A tryptophan stands out on the helical surface bound here, flanked by small hydrophobic residues, glutamates and arginines. The target is a HEAT repeat domain-containing protein from Thermus, and its partner is an 82-residue minibinder. All structures, and all verdicts on whether binding rises, falls or holds, are computed rather than measured.

Target sequence: MTPVVEAFLSRGGREEVWAALEAIGRLKLVALAERVLPFLDHPDPELKAAAMRALYRMRYPPKGYEGLLLAALKDEQEFLRAHAARLMALLGNELAQRALWKALSDPSFYVRRAAAEGLLLMNRGFLARAAEGHPDPFGRAMAQQVLREAA

Starting binder: MRDDEEEEEFREFEEAEEGDDDDDDGDDDDREFRKLLLLFLILKKLLQEAVDQGDPEAAEIIEEAKDEVMEELKRLAEKSKQ

Predicted structure:
């Protein structure tokens, strides 16, 4: 139990909540992961991103939050799309695989990379199919690069 | 490779946020500094608790995180000079 972290999450201002979310992730305080999940629906994009980072660092699958992650993959801000792609990979299901396949066409290098790394984590064979035949040439190139780096 | 994955992960997330950060002015730099300072203070308090509980493994982990945040603070301070 980490009372200062819980106090910042419950009663803190924007910066205290951010700092608590970061501490949870960086120290992998998995006992607090359920306290992080509601921040995936937070209106402040910085707090939403901090929650995504924390969950990914803890390798905590955000079960039940698939709709929010799919929406975040369409966010106008590339950093939210990239974080959502990385976190989506922890779900490990067909919905995540299809979403990350689509994200390989993202105009952002960082989103495409997060998608390819996520597919590698979930299903290397699916990423290999993207490297051979994804319709977007930047998506194909990213899949090829991530596979080369993993070999 | 798993250790490298964690390091690359952290670096990538920082790059994504900093890459779109040029629309900031002085007030936003102050906010970024406050956030990192609050994180540093949380880590400092958690380190003291780990030491008080006689948990050297936790203390080492927290000390490393604290050192990383100090480097982030230094990078932000140097950026604000430019």
């Amino acid at each position: 139990m980490t009372p200062v972290v819980e106090a910042f999450l419950s009663r803190g201002g924007r910066e205290e909540v951010w700092a608590a979310l970061e501490a949870i992730g960086r120290l992998k305080l998995v006992a607090l992961a359920e306290r992080v999940l509601p921040f995936l629906d937070h209106p402040d994009p910085e707090l939403k991103a901090a929650a995504m980072r924390a969950l990914y660092r803890m390798r905590y699958p955000p079960k039940g939050y698939e709709g929010l992650l799919l929406a975040a993959l369409k966010d106008e801000q590339e950093f939210l799309r990239a974080h959502a792609a990385r976190l989506m990979a922890l779900l490990g299901n067909e919905l995540a695989q299809r979403a990350l396949w689509k994200a390989l066409s993202d105009p952002s290098f960082y989103v495409r990379r997060a998608a390819a790394e996520g597919l590698l984590l979930m299903n290397r064979g699916f990423l290999a199919r993207a490297a051979e035949g994804h319709p977007d040439p930047f998506g194909r190139a990213m899949a090829q690069q991530v596979l080369r780096e993993a070999a | 490779m798993r250790d490298d994955e964690e390091e690359e992960e952290f670096r990538e997330f920082e790059e994504a946020e900093e890459g779109d950060d040029d629309d900031d002015d002085g007030d936003d730099d102050d906010r970024e500094f406050r956030k990192l300072l609050l994180l540093f203070l949380i880590l400092k308090k958690l380190l003291q608790e780990a030491v008080d509980q006689g948990d050297p493994e936790a203390a080492e982990i927290i000390e490393e995180a604290k050192d990383e945040v100090m480097e982030e603070l230094k990078r932000l301070a140097e950026k604000s000079k430019q």

The binder's helix 2 lies across target W18 and A19, while helix 3 meets target R26 and L27. Each mutant is made from, and compared with, the working design, meaning the best binder so far.

Problem: Classify the effect of E5A+E6L+E17P+E32I on interface affinity: enhancing, neutral or detrimental?

Solution: Strongly detrimental, by prediction. Binder E17 loses its salt bridge to target R53, and proline may also disturb helix 1. E32I removes a negative charge near target E46, while binder positions 5 and 6 make no lasting contact either way. The binder shifts, and its L39 leaves target W18. The starting binder remains the working design.

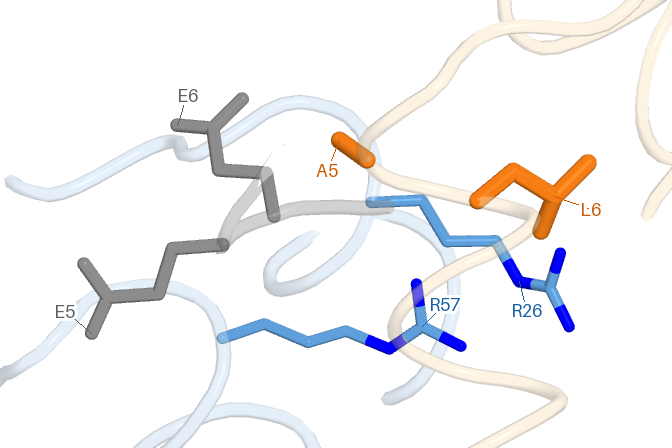
E6L and E5A near target R26 and R57, with the old binder overlaid on the new pose; old side chains are gray, new ones orange and target residues blue. Only one of the repeated predictions is pictured each time, with dashes for its possible hydrogen bonds; only those that persist from model to model count as bonds in the text.

Problem: Does F13K+K35L+I42L reduce the binder's affinity for the target?

Solution: No, it raises predicted affinity, and this mutant becomes the working design. Binder L35 gives up lysine's salt bridge to target E46 but still rests on target E15 and W18, whose ring plausibly suits leucine. Binder L42 keeps target F8 and A19, and position 13 stays off the interface. As the binder resettles, its L38 gains target A19 and its E17 loses target R53. No single edit can be credited.

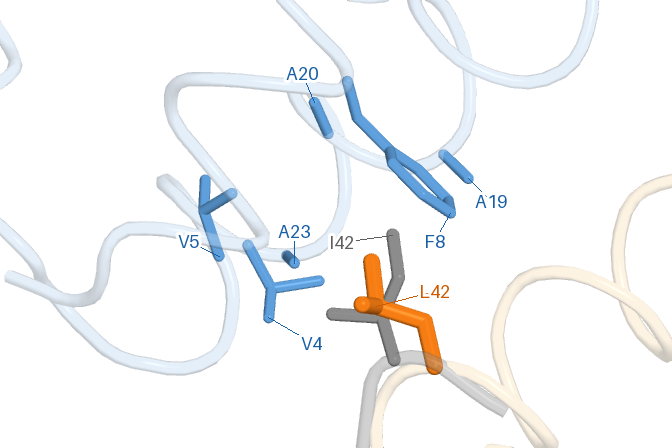
I42L among target V4, V5, F8, A19, A20 and A23.

Problem: If you tried E15L+E18L+L46Y+V69I in the binder, what outcome would you anticipate?

Solution: A steep decline in predicted binding, with no reliable placement on the target. Beforehand, binder L46 sits against target V5 and binder V69 against target R26, so larger replacements may crowd these spots. In helix 1, binder E18 only grazes target Y110, and binder E15 has no regular partner.

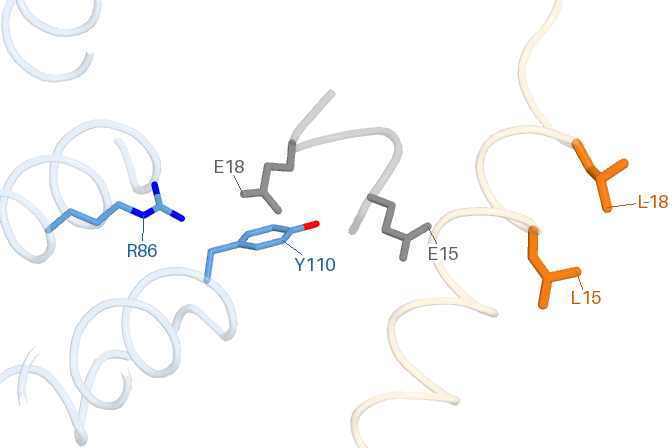
E18L and E15L overlaid on the earlier pose, with target R86 and Y110.

Problem: Claim: L42V+I61V+E72A and the working design bind about equally. True or false?

Solution: False; the mutant is predicted to bind far worse. Every edit shortens a contacting side chain: binder L42 on target F8 and A19, binder I61 on target L27, and binder E72, which pairs with target R26. Lost packing and charge pairing are plausible causes, though the new arrangement is uncertain.

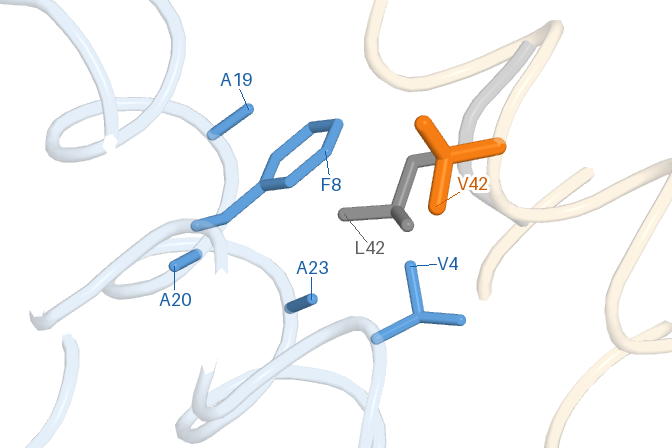
L42V overlaid on the earlier pose, with target V4, F8, A19, A20 and A23.

Problem: Is K13S+L38V+L42R enhancing, neutral or detrimental for affinity?

Solution: Severely detrimental, as modelled, and no dependable complex emerges. Arginine brings a charge to where binder L42 meets the nonpolar target F8 and A19, a likely mismatch. Valine also shortens binder L38, which lies over target E15, E16 and A19. Binder K13 has no stable contact to lose.

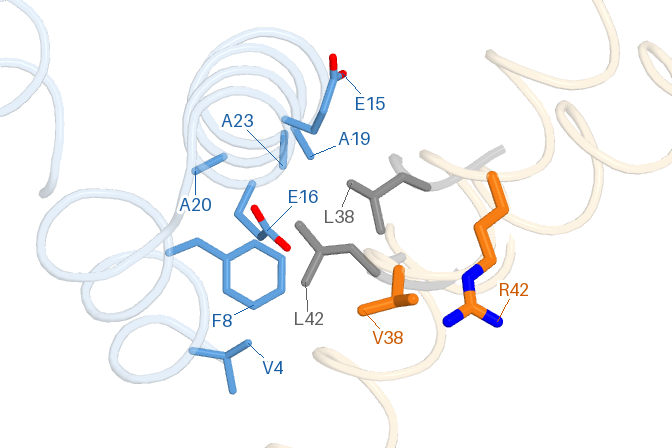
L38V and L42R with target F8, E15, E16, A19 and their neighbours.

Problem: Does K13M+L36E+K45L+L46N reduce affinity for the target?

Solution: Yes, predicted affinity falls sharply, and the binder's position becomes uncertain. Binder K45 and L46 normally cover target V4 and V5, while binder L36 brushes target W18 and R26. Making both leucines polar may spoil the hydrophobic face of helix 2.

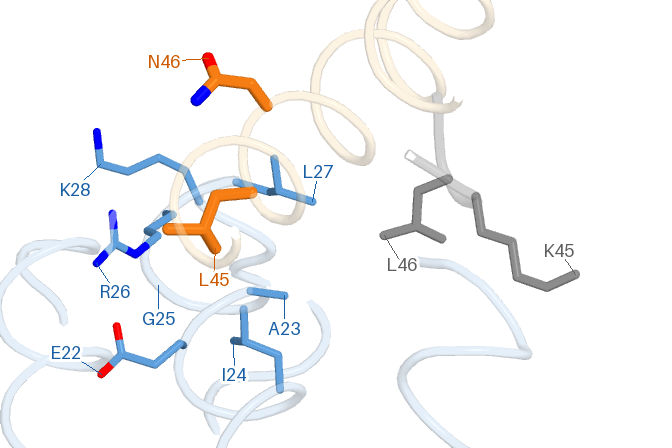
L46N and K45L overlaid on the earlier pose, with target residues E22 through K28.

Problem: What would you anticipate for binding if you tried D20P+V69T+E72L?

Solution: A large predicted decline. In helix 3, binder V69 leans on target R26 and binder E72 forms a salt bridge with it. In the shifted complex, their replacements hardly reach that arginine, suggesting that the hold on it matters. Binder position 20 is in a loop and engages the target in neither form.

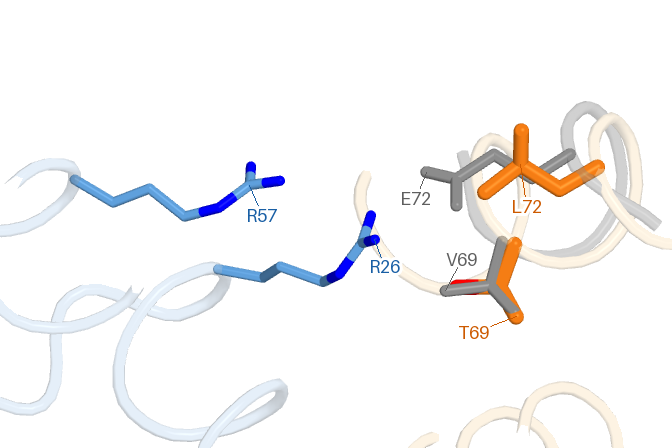
E72L and V69T with target R26 and R57.

Problem: Claim: R11Y+E15T+L38T+E63Q binds about as well as the working design. True or false?

Solution: False; it is predicted to bind better and becomes the working design. The binder shifts, and its Y11 gains a contact with target R113, where an aromatic ring plausibly fits better than another positive charge. Binder T38 keeps leucine's contacts with target E15, E16 and A19, and its hydroxyl may suit this acidic edge. Binder T15 and Q63 make no lasting contact. All four edits carry forward, their separate contributions unknown.

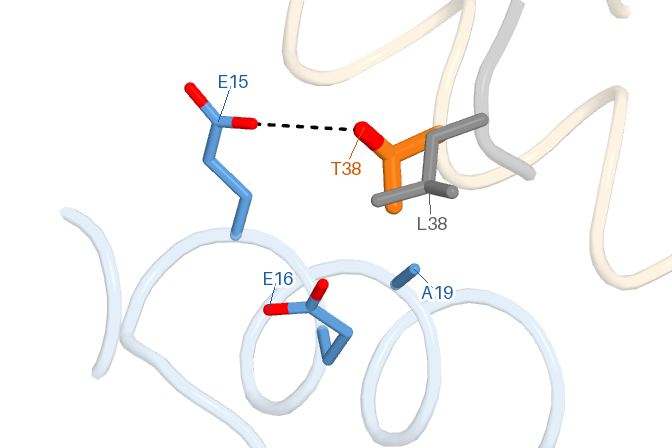
L38T beside target E15, E16 and A19.

Problem: Classify the effect of E8Q+L42I+E49F+E72R on affinity: enhancing, neutral or detrimental?

Solution: Highly detrimental in the prediction, with no trustworthy bound arrangement. E72R turns the partner of target R26 into a like charge, the likeliest culprit. Isoleucine at binder position 42 already fits against target F8 and A19 in the starting design. Binder E49 only skims target M1 and V4, and binder E8 is off the interface.

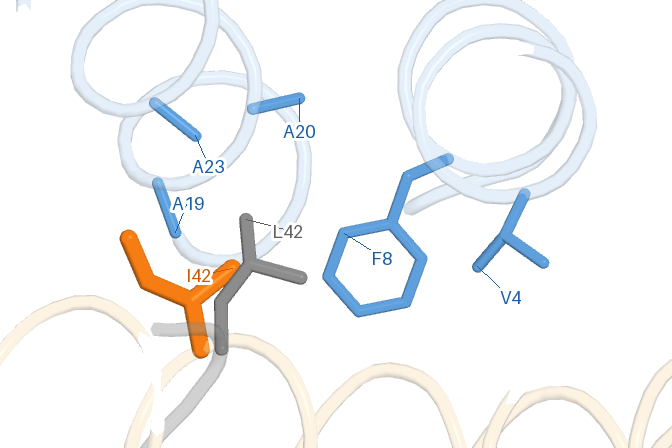
L42I with target V4, F8, A19, A20 and A23.

Problem: Does Y11N+L35I+I61R lower the binder's affinity?

Solution: Yes, computed affinity drops. In the altered pose, binder N11 lacks tyrosine's contact with target R113, and binder I35 keeps target W18 but loses target E15. Binder R61 still meets target L27, though it brings a charge to a nonpolar partner. Any of these could contribute.

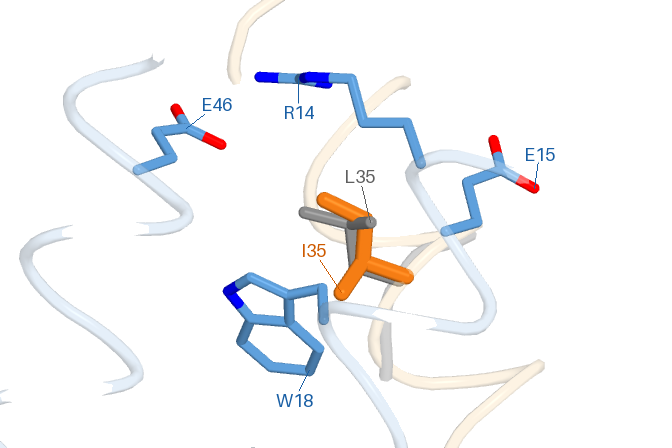
L35I with target R14, E15, W18 and E46.

Problem: If you tried E9F+Y11L+L42V, how would you expect binding to respond?

Solution: With a decline, according to the prediction. The binder moves, and its L11 fails to hold target R113, again suggesting that tyrosine is useful there. Binder V42 retains target F8 and A19, though it may fill the space less well. Binder position 9 finds no steady partner before or after.

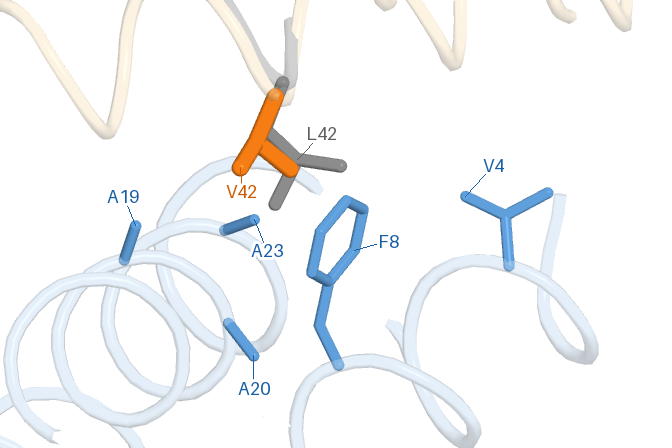
L42V among target V4, F8, A19, A20 and A23.

Problem: Claim: E18H+E49I+E68Y and the working design bind about equally. True or false?

Solution: False; modelled binding is far worse, and the mutant cannot be placed with confidence. The old contacts do not explain this: binder E18 has no consistent partner, binder E49 just brushes target M1 and V4, and binder E68 scarcely reaches target R26.

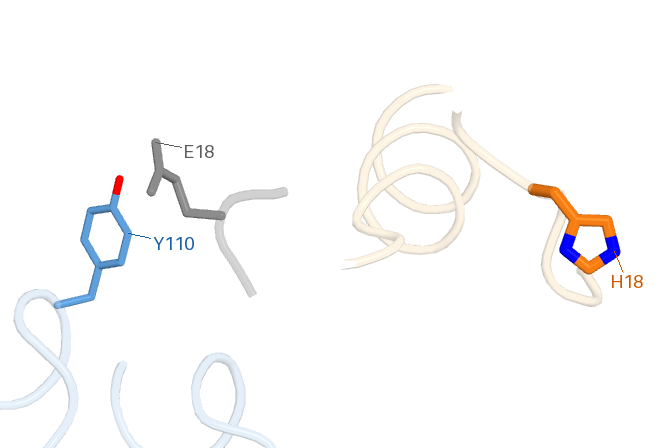
E18H overlaid on the earlier pose, with target Y110.

Problem: Is the effect of E12R+E14M+L42Y on affinity enhancing, neutral or detrimental?

Solution: Detrimental, by a wide predicted margin, leaving no convincing complex. Tyrosine may be too bulky for the place binder L42 occupies against target F8 and A19. E14M also alters the binder residue resting on target Y110, whereas binder E12 has no lasting contact.

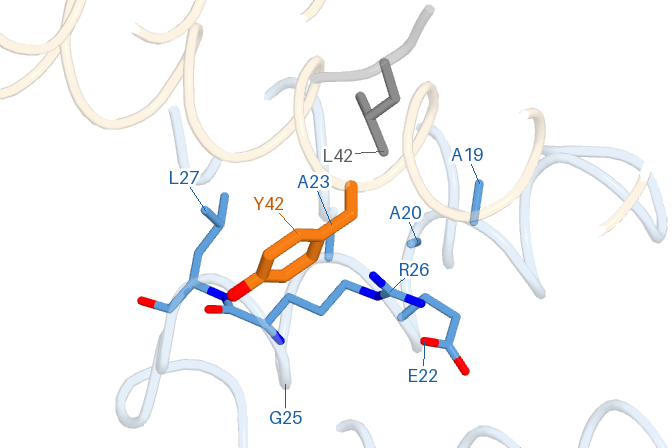
L42Y overlaid on the earlier pose, with target residues including A19, A20, A23 and L27.

Problem: Does E7N+R34D+L43I reduce affinity for the target?

Solution: Yes, it is predicted to. R34D replaces a salt bridge to target E15 with a nearby like charge, which probably repels. The binder shifts, and its I43 loses the contact leucine makes with target L27, so side-chain shape may matter too. Binder position 7 remains uninvolved.

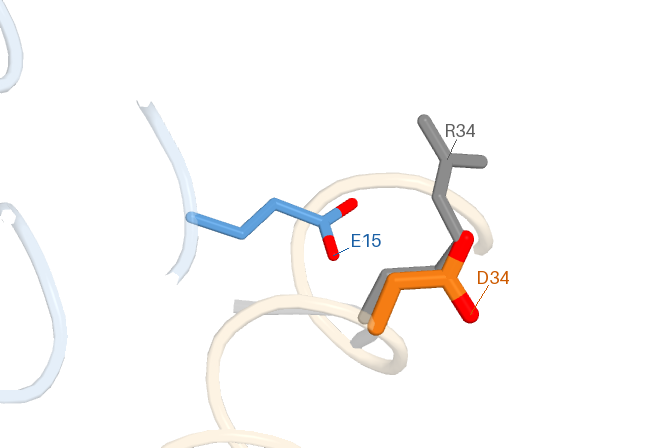
R34D beside target E15.

Problem: If you tried E14D+L36V+L39Y+L42A, what outcome would you anticipate?

Solution: A major decline in computed binding, with the bound position unresolved. Binder L39 nestles among target W18, A19, E22, A23 and R26, where tyrosine may not fit, and alanine at binder position 42 probably leaves a gap beside target F8. The other edits shorten binder E14, on target Y110, and the marginally contacting binder L36.

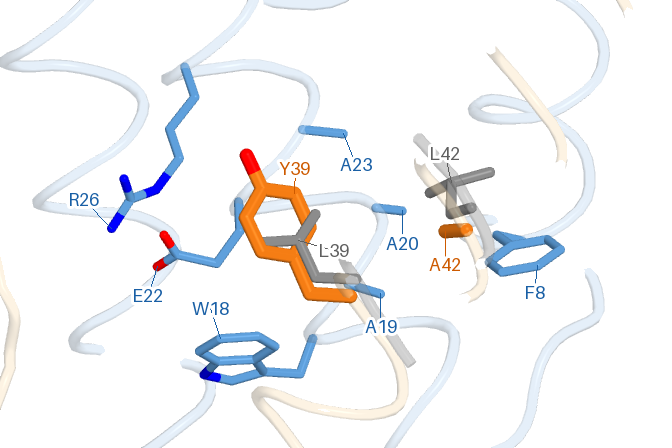
L39Y and L42A with target F8, W18, A19, A20, E22, A23 and R26.

Problem: Claim: E9P+E12I+D21P+D24S binds about as well as the working design. True or false?

Solution: True, predicted binding is about equal, and the working design is kept. Binder positions 9 and 12 are in helix 1, and 21 and 24 in a loop. Although the pose changes, none holds the target before or after, which may explain the tolerance.

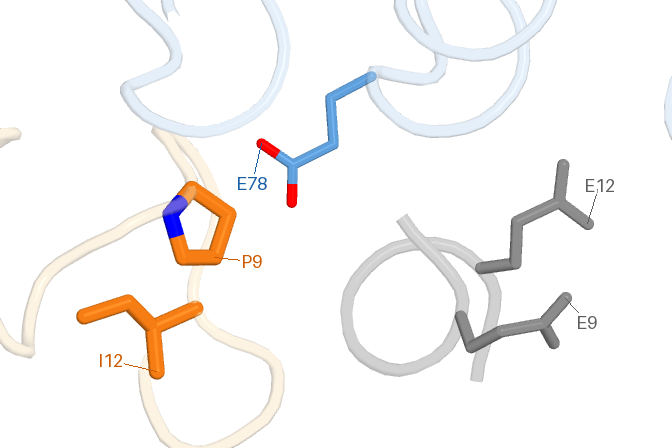
E12I and E9P near target E78, with the old binder overlaid on the new pose.

Problem: Classify the effect of E12I+I62T+V69A+E72L on affinity: enhancing, neutral or detrimental?

Solution: Detrimental, as computed. Binder T62 keeps target L27 but loses target M1. Binder A69 lets go of target R26, and binder L72 only grazes it. As the binder moves, its E68 picks up a salt bridge to that arginine, apparently too little to compensate.

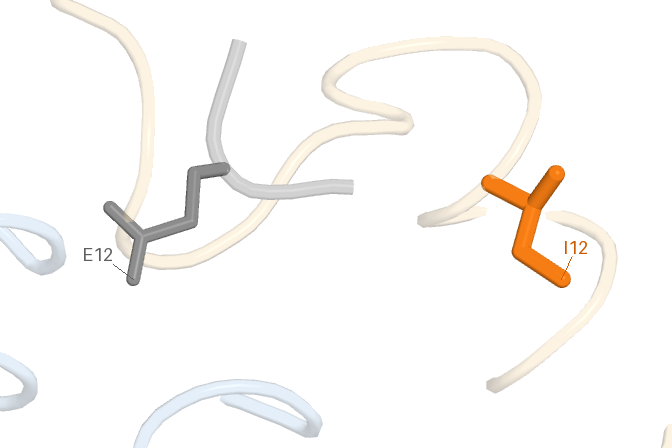
E12I, with the old binder overlaid on the new pose and no target residue near enough to draw.

The best design overall is F13K+K35L+I42L combined with R11Y+E15T+L38T+E63Q. It is predicted to bind better than the start, with a confidently modelled interface.

Final binder: MRDDEEEEEFYEKETAEEGDDDDDDGDDDDREFRLLLTLFLLLKKLLQEAVDQGDPEAAEIIQEAKDEVMEELKRLAEKSKQ

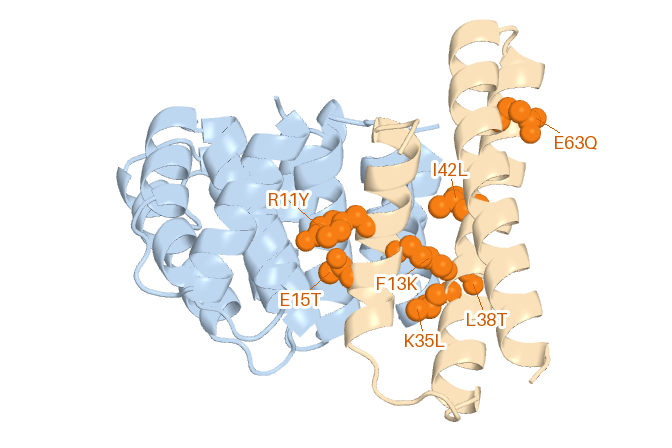
The final complex, with the target pale blue, the binder pale orange and side chains that differ from the start as orange spheres.

The predictions favor a row of leucines on binder helix 2: L35 against target W18, L39 between target W18 and R26, L42 on target F8 and A19, L43 on target L27, and L46 on target M1, V4 and V5. At the acidic edge they favor a positive binder R34 opposite target E15, and accept threonine at binder position 38.

On either side, they favor binder Y11 against target R113, hydrophobic binder I61 and I62 on target L27, and binder V69 with a negative E72 holding target R26. Because the edits come in groups, each preference is an inference. On that basis, avoid charged, aromatic or undersized residues at binder position 42, extra bulk at 39 or 46, polar replacements in the leucine row, and removing or reversing the charges that pair with target E15 and R26.